Side-chain choices for a nanobody against a putative pterin-4-alpha-carbinolamine dehydratase

A phenylalanine on a helix is the landmark of this site on the target, a putative pterin-4-alpha-carbinolamine dehydratase. Around it lie leucines, an arginine and the edge of a beta strand, with an asparagine further along the helix.

Target sequence: MAKLSEPEILERMATAKGWEREGDMLIRSWQFPSFRRALEFVNQVAAVAEKYDHHPDIILSYRQVRLELSTHSDGGLTPTDFSFASEINVLPTDR

Starting nanobody: EVQLVESGGGVVQPGGSLRLSCAASGFTGIPYFEYWYRQAAGIERELIASIDIFGDTYYADSVKGRFTISRDNSENTMYLQMNSLRAEDTGLYYCVKLAGPKDGSPPGRATIHWGQGTLVTVSS

All structures and outcomes here are computed: verdicts on binding describe the quality of a predicted interface and have not been tested by experiment. Residues are numbered sequentially along each chain, not by an antibody scheme. Every mutation is in the binder, usually in one of its binding loops (CDR1 to CDR3), and each mutant is compared with the baseline, the best design up to that point.

1. Q: What does Tyr32Phe + Ile112Val, in CDR1 and CDR3, do? A: The mutant comes out behind in the prediction. Binder Tyr32 lies against target Phe35, Leu39 and Leu60, while binder Ile112 grazes target Glu50. The mutant cannot be placed reliably, so neither the lost hydroxyl nor the shortened side chain can be singled out.

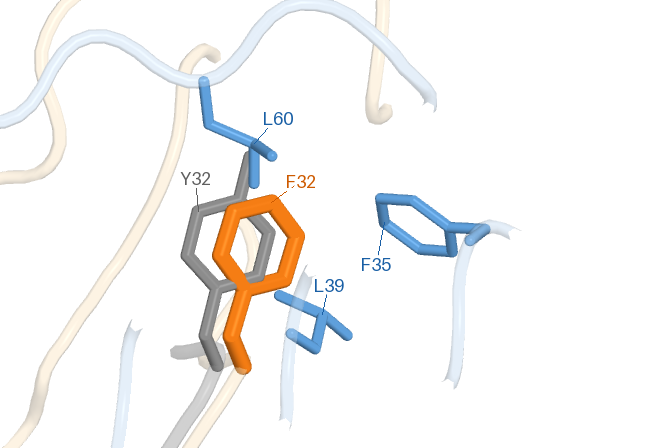
Tyr32Phe, with the old side chain in gray, the new one in orange, and target Phe35, Leu39 and Leu60 in blue. Dashes in these pictures mark polar contacts in a single prediction; some don't hold up in repeat predictions, and the text doesn't count them.

2. Q: How does Phe33Asn in CDR1 fare? A: It is expected to be a much weaker binder. The phenylalanine rests on target Leu39 and Asn43, and with asparagine no dependable binding position emerges. A small polar amide probably cannot replace the ring's broad surface.

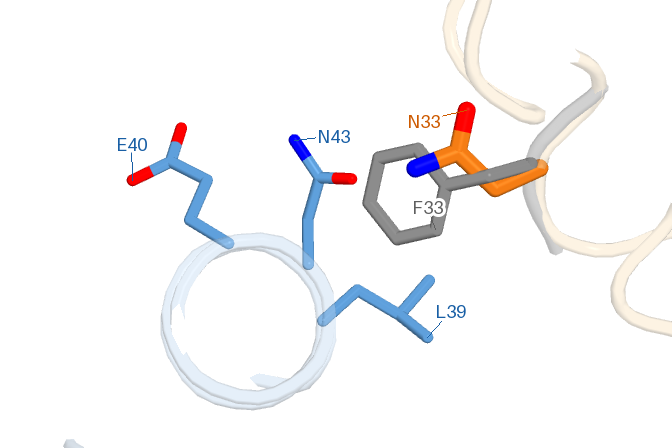
Phe33Asn, overlaid on the baseline, with target Leu39, Glu40 and Asn43.

3. Q: What follows from Tyr35Leu in CDR1? A: The modelled interface deteriorates sharply. Binder Tyr35 hydrogen-bonds to target Asn43, which a leucine side chain cannot do. That loss is a plausible cause, although the mutant's placement is uncertain.

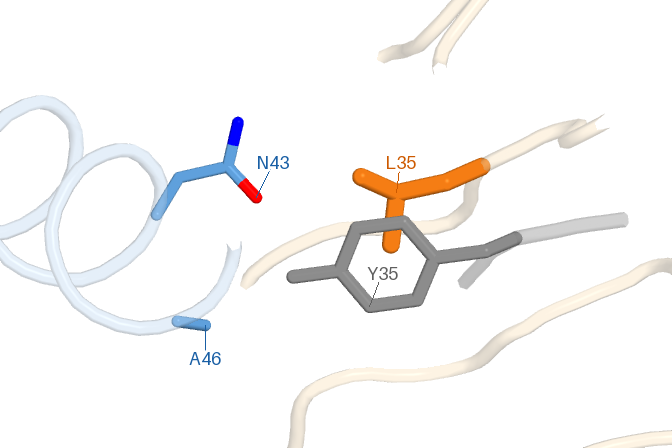
Tyr35Leu with target Asn43 and Ala46.

4. Q: What is the effect of Ile112Phe in CDR3? A: It is predicted to be tolerated, and the baseline stays. Where isoleucine only brushes target Glu50, the larger ring reaches target Ala46, Ala49 and His55. The extra contact brings no evident gain.

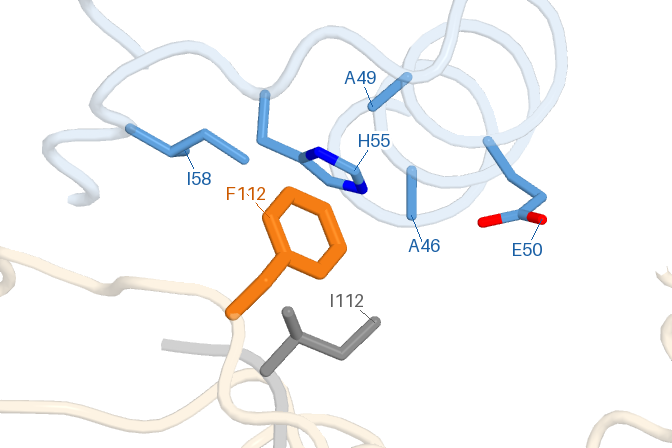
Ile112Phe with target Ala46, Ala49, Glu50, His55 and Ile58.

5. Q: How does Tyr32Leu + Pro106Lys, in CDR1 and CDR3, compare? A: It comes out ahead in the prediction, and both mutations join the baseline. Binder Leu32 keeps the tyrosine's contact with target Leu39 but here gives up Phe35 and Leu60. Binder Lys106 lightly touches target Leu60 and Ser61, where proline had no consistent partner. These contacts do not explain the gain, and neither mutation can be credited alone.

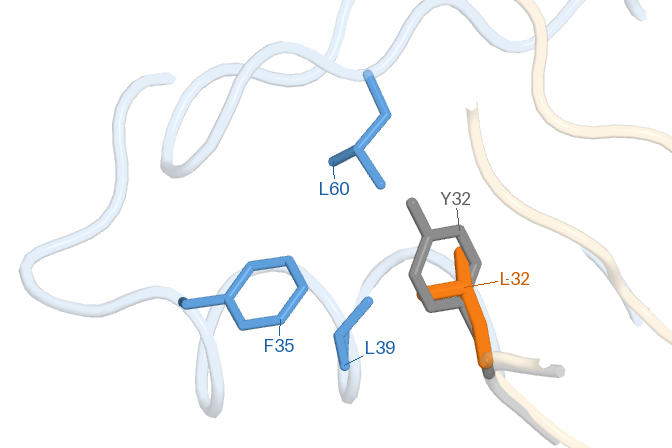
Tyr32Leu with target Phe35, Leu39 and Leu60.

6. Q: What happens with Phe33Ser in CDR1? A: It is predicted to be severely damaging. The ring that covers target Leu39 and Asn43 is gone, and the complex is no longer modelled convincingly. Serine is presumably too small to fill the space.

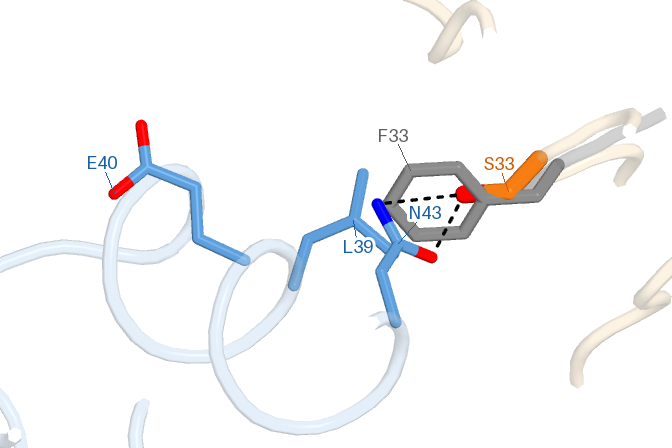
Phe33Ser with target Leu39, Glu40 and Asn43.

7. Q: What does Arg109Pro in CDR3 do? A: The mutant comes out level in the prediction and is not kept. Arginine forms a salt bridge with target Asp57 and lies against Ile59, whereas proline only skims target Ile58 and Ile59. The charge pair appears dispensable, though proline's rigidity might offset its loss.

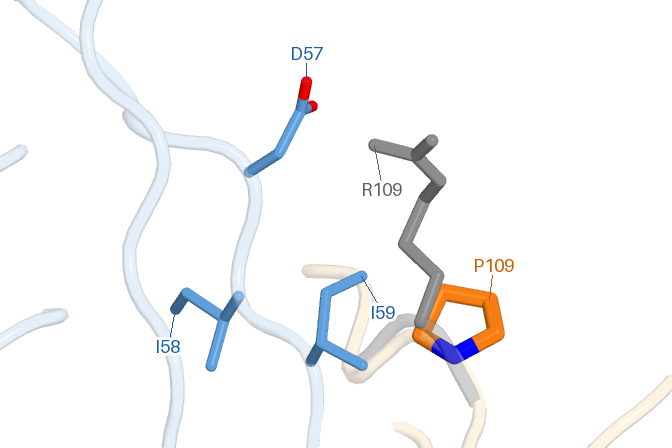
Arg109Pro with target Asp57, Ile58 and Ile59.

8. Q: How does Tyr35Leu fare on the baseline carrying Leu32 and Lys106? A: Again it falls far behind in the prediction. Leucine cannot supply the hydrogen bond to target Asn43, and no trustworthy arrangement of the complex is found.

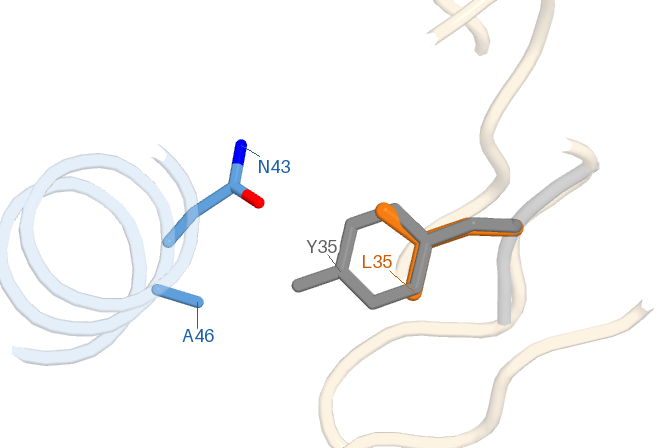
Tyr35Leu, overlaid on the baseline, with target Asn43 and Ala46.

9. Q: What comes of Lys106Arg in CDR3? A: The modelled interface is about as good as before, and lysine stays. Both positively charged side chains make only glancing contact with target Leu60 and Ser61, which probably leaves little to distinguish them.

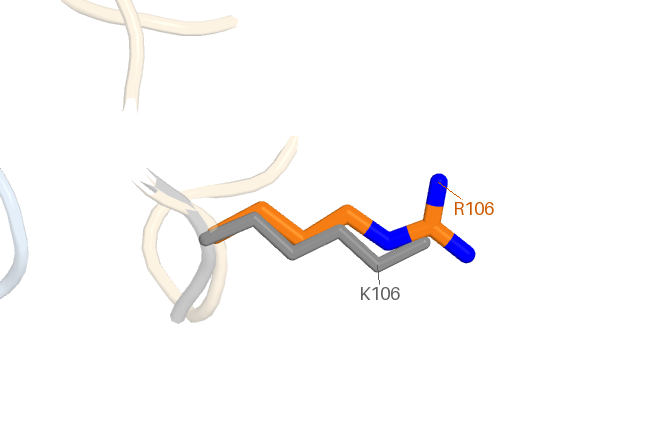
Lys106Arg, with no target residue near enough to be drawn.

10. Q: What is the effect of Phe54Glu in CDR2? A: The mutant is expected to be a far weaker binder. The ring sits against target Phe35, Arg36 and Leu39, while the glutamate version has no reliable placement. Despite the nearby arginine, a carboxylate seems poorly suited to this largely nonpolar patch.

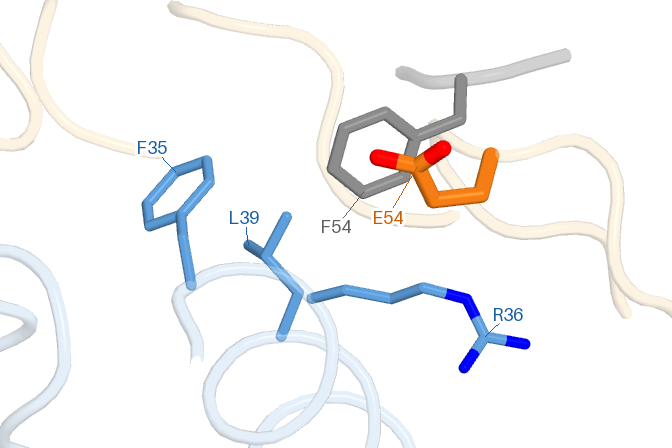
Phe54Glu with target Phe35, Arg36 and Leu39.

11. Q: How does Ala110Val in CDR3 compare? A: The modelled interface improves, and Val110 is carried forward. Both residues contact target Ile58 and hydrogen-bond to it, backbone to backbone, but valine also reaches target Leu60. Its branched side chain likely fills hydrophobic space while preserving the pairing with the strand.

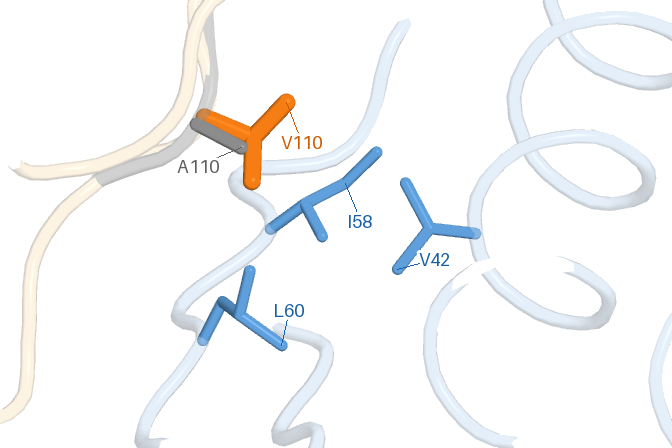
Ala110Val with target Val42, Ile58 and Leu60.

12. Q: What happens with Phe54Met + Gly104Arg, in CDR2 and CDR3? A: The pair is predicted to be tolerated, without displacing the baseline. Methionine keeps contact with target Phe35 and Arg36 but loses Leu39. Arginine retains glycine's backbone hydrogen bond to target Tyr62 and adds contact with target Phe35. A loss and a gain may cancel, or both mutations may be neutral.

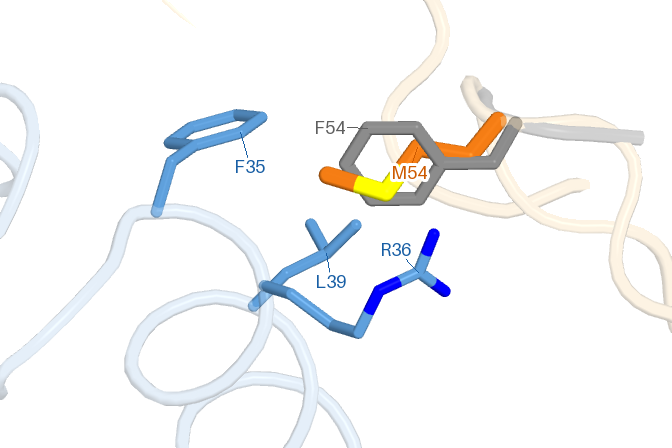
Phe54Met with target Phe35, Arg36 and Leu39.

13. Q: What does Leu32Asn + Asp56Phe, in CDR1 and CDR2, do? A: It comes out far behind in the prediction. In this baseline, binder Leu32 touches target Leu39 and Leu60, and binder Asp56 forms a salt bridge with target Arg36. The mutant, whose position is unresolved, makes the first site polar and strips the charge from the second. Either change or both could be responsible.

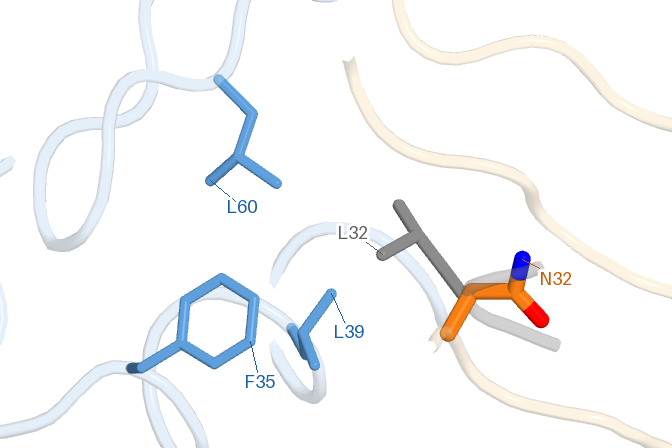
Leu32Asn with target Phe35, Leu39 and Leu60.

14. Q: How does Phe33Met in CDR1 fare? A: The modelled interface deteriorates greatly. Methionine still meets target Asn43 but misses Leu39, and elsewhere binder Pro101 loses contact with target Leu60. Hydrophobic character alone seems insufficient, which suggests that the ring's shape matters.

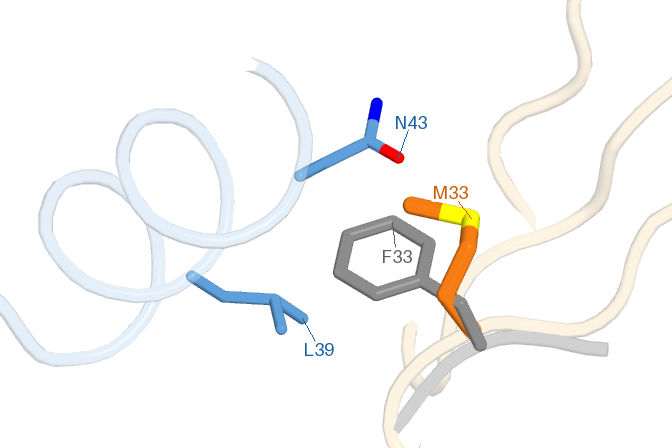
Phe33Met with target Leu39 and Asn43.

15. Q: What comes of Phe33Ser with Val110 in place? A: It is again expected to be a much weaker binder. Serine hydrogen-bonds to target Asn43 but does not replace the packing against Leu39. Binder Pro101 also leaves target Leu60, and binder Gly104 loses its backbone bond to target Tyr62. The new polar contact apparently cannot make up for these losses.

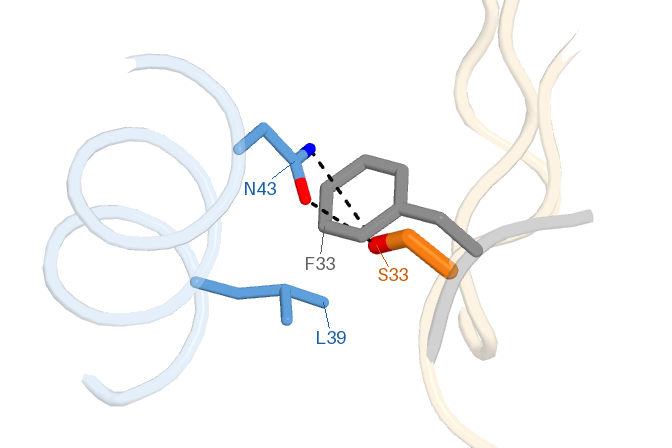
Phe33Ser with target Leu39 and Asn43.

16. Q: What follows from Gly104Leu in CDR3? A: It is predicted to be advantageous and enters the baseline. The backbone hydrogen bond to target Tyr62 persists, and the new side chain nestles among target Phe35, Leu60 and Tyr62. Covering this nonpolar cluster probably outweighs the contact that binder Pro101 loses with target Leu60.

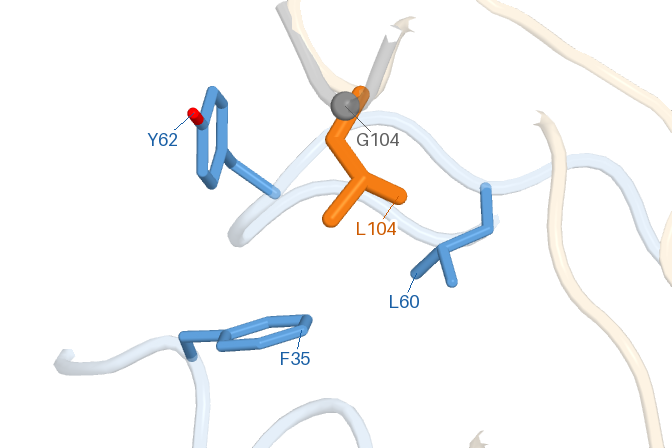
Gly104Leu with target Phe35, Leu60 and Tyr62.

17. Q: How does Phe33Tyr + Ser105Arg, in CDR1 and CDR3, compare? A: It roughly ties with the baseline in the prediction and is not adopted. Tyrosine rests on target Leu39 and Asn43 as phenylalanine does, consistent with a need for an aromatic ring. At binder position 105, serine grazes target Ser61 and Tyr62, and arginine only Ser61.

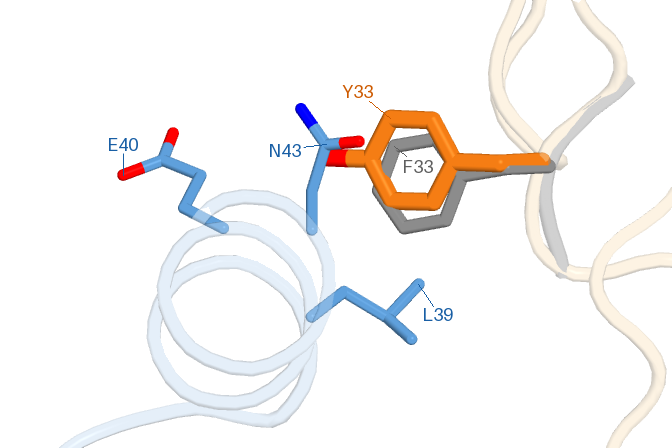
Phe33Tyr with target Leu39, Glu40 and Asn43.

18. Q: What is the effect of Tyr35Glu in CDR1? A: It is predicted to be tolerated, and tyrosine stays. Glutamate keeps the hydrogen bond to target Asn43, so, given the leucine results, that bond seems more important than the ring. Other contacts shift: binder Tyr37 and Val110 gain target Glu50 and Val42 respectively, while binder Phe54 and Leu98 lose target Leu39 and Ala46.

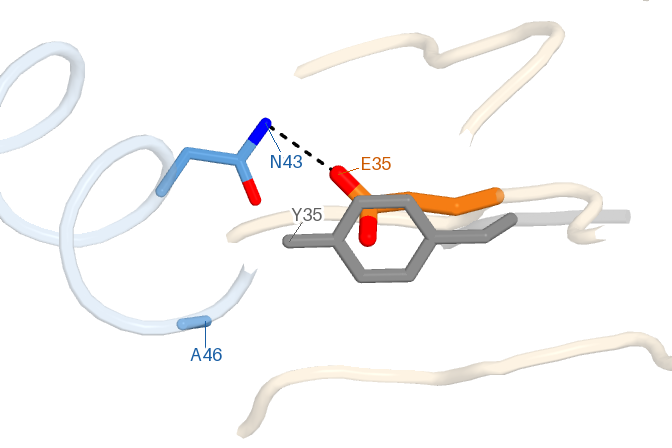
Tyr35Glu with target Asn43 and Ala46.

The best design overall is mutant 16, which carries Tyr32Leu + Gly104Leu + Pro106Lys + Ala110Val. It comes out far ahead of the start in the prediction, and its interface is modelled with confidence.

Final sequence: EVQLVESGGGVVQPGGSLRLSCAASGFTGIPLFEYWYRQAAGIERELIASIDIFGDTYYADSVKGRFTISRDNSENTMYLQMNSLRAEDTGLYYCVKLAGPKDLSKPGRVTIHWGQGTLVTVSS

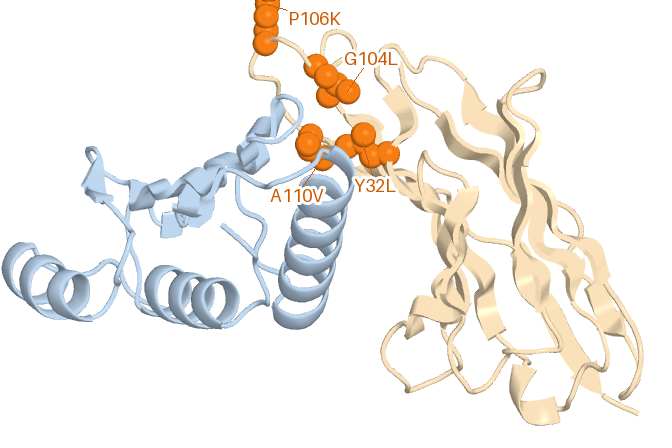
The whole final complex, with the target in pale blue, the binder in pale orange and the side chains that differ from the start as orange spheres.

On the target's helix, the predictions favor an aromatic ring at binder position 33, against target Leu39 and Asn43, and a hydrogen-bonding partner for Asn43 at binder position 35, either tyrosine or glutamate. They also favor a large nonpolar residue at binder position 54, beside target Phe35. The best design has Leu32 against target Leu39 and Asp56 paired with target Arg36, although neither position is tested alone.

Along the target's strand and the adjoining loop, the predictions favor backbone hydrogen bonds from binder positions 110, 108 and 104 to target Ile58, Leu60 and Tyr62, supported by hydrophobic side chains: valine at 110 and leucine at 104. Binder positions 105, 106, 109 and 112 appear more permissive. The changes to avoid are losing the ring at binder position 33, even to methionine, removing the ability to hydrogen-bond at 35, and placing a negative charge at 54.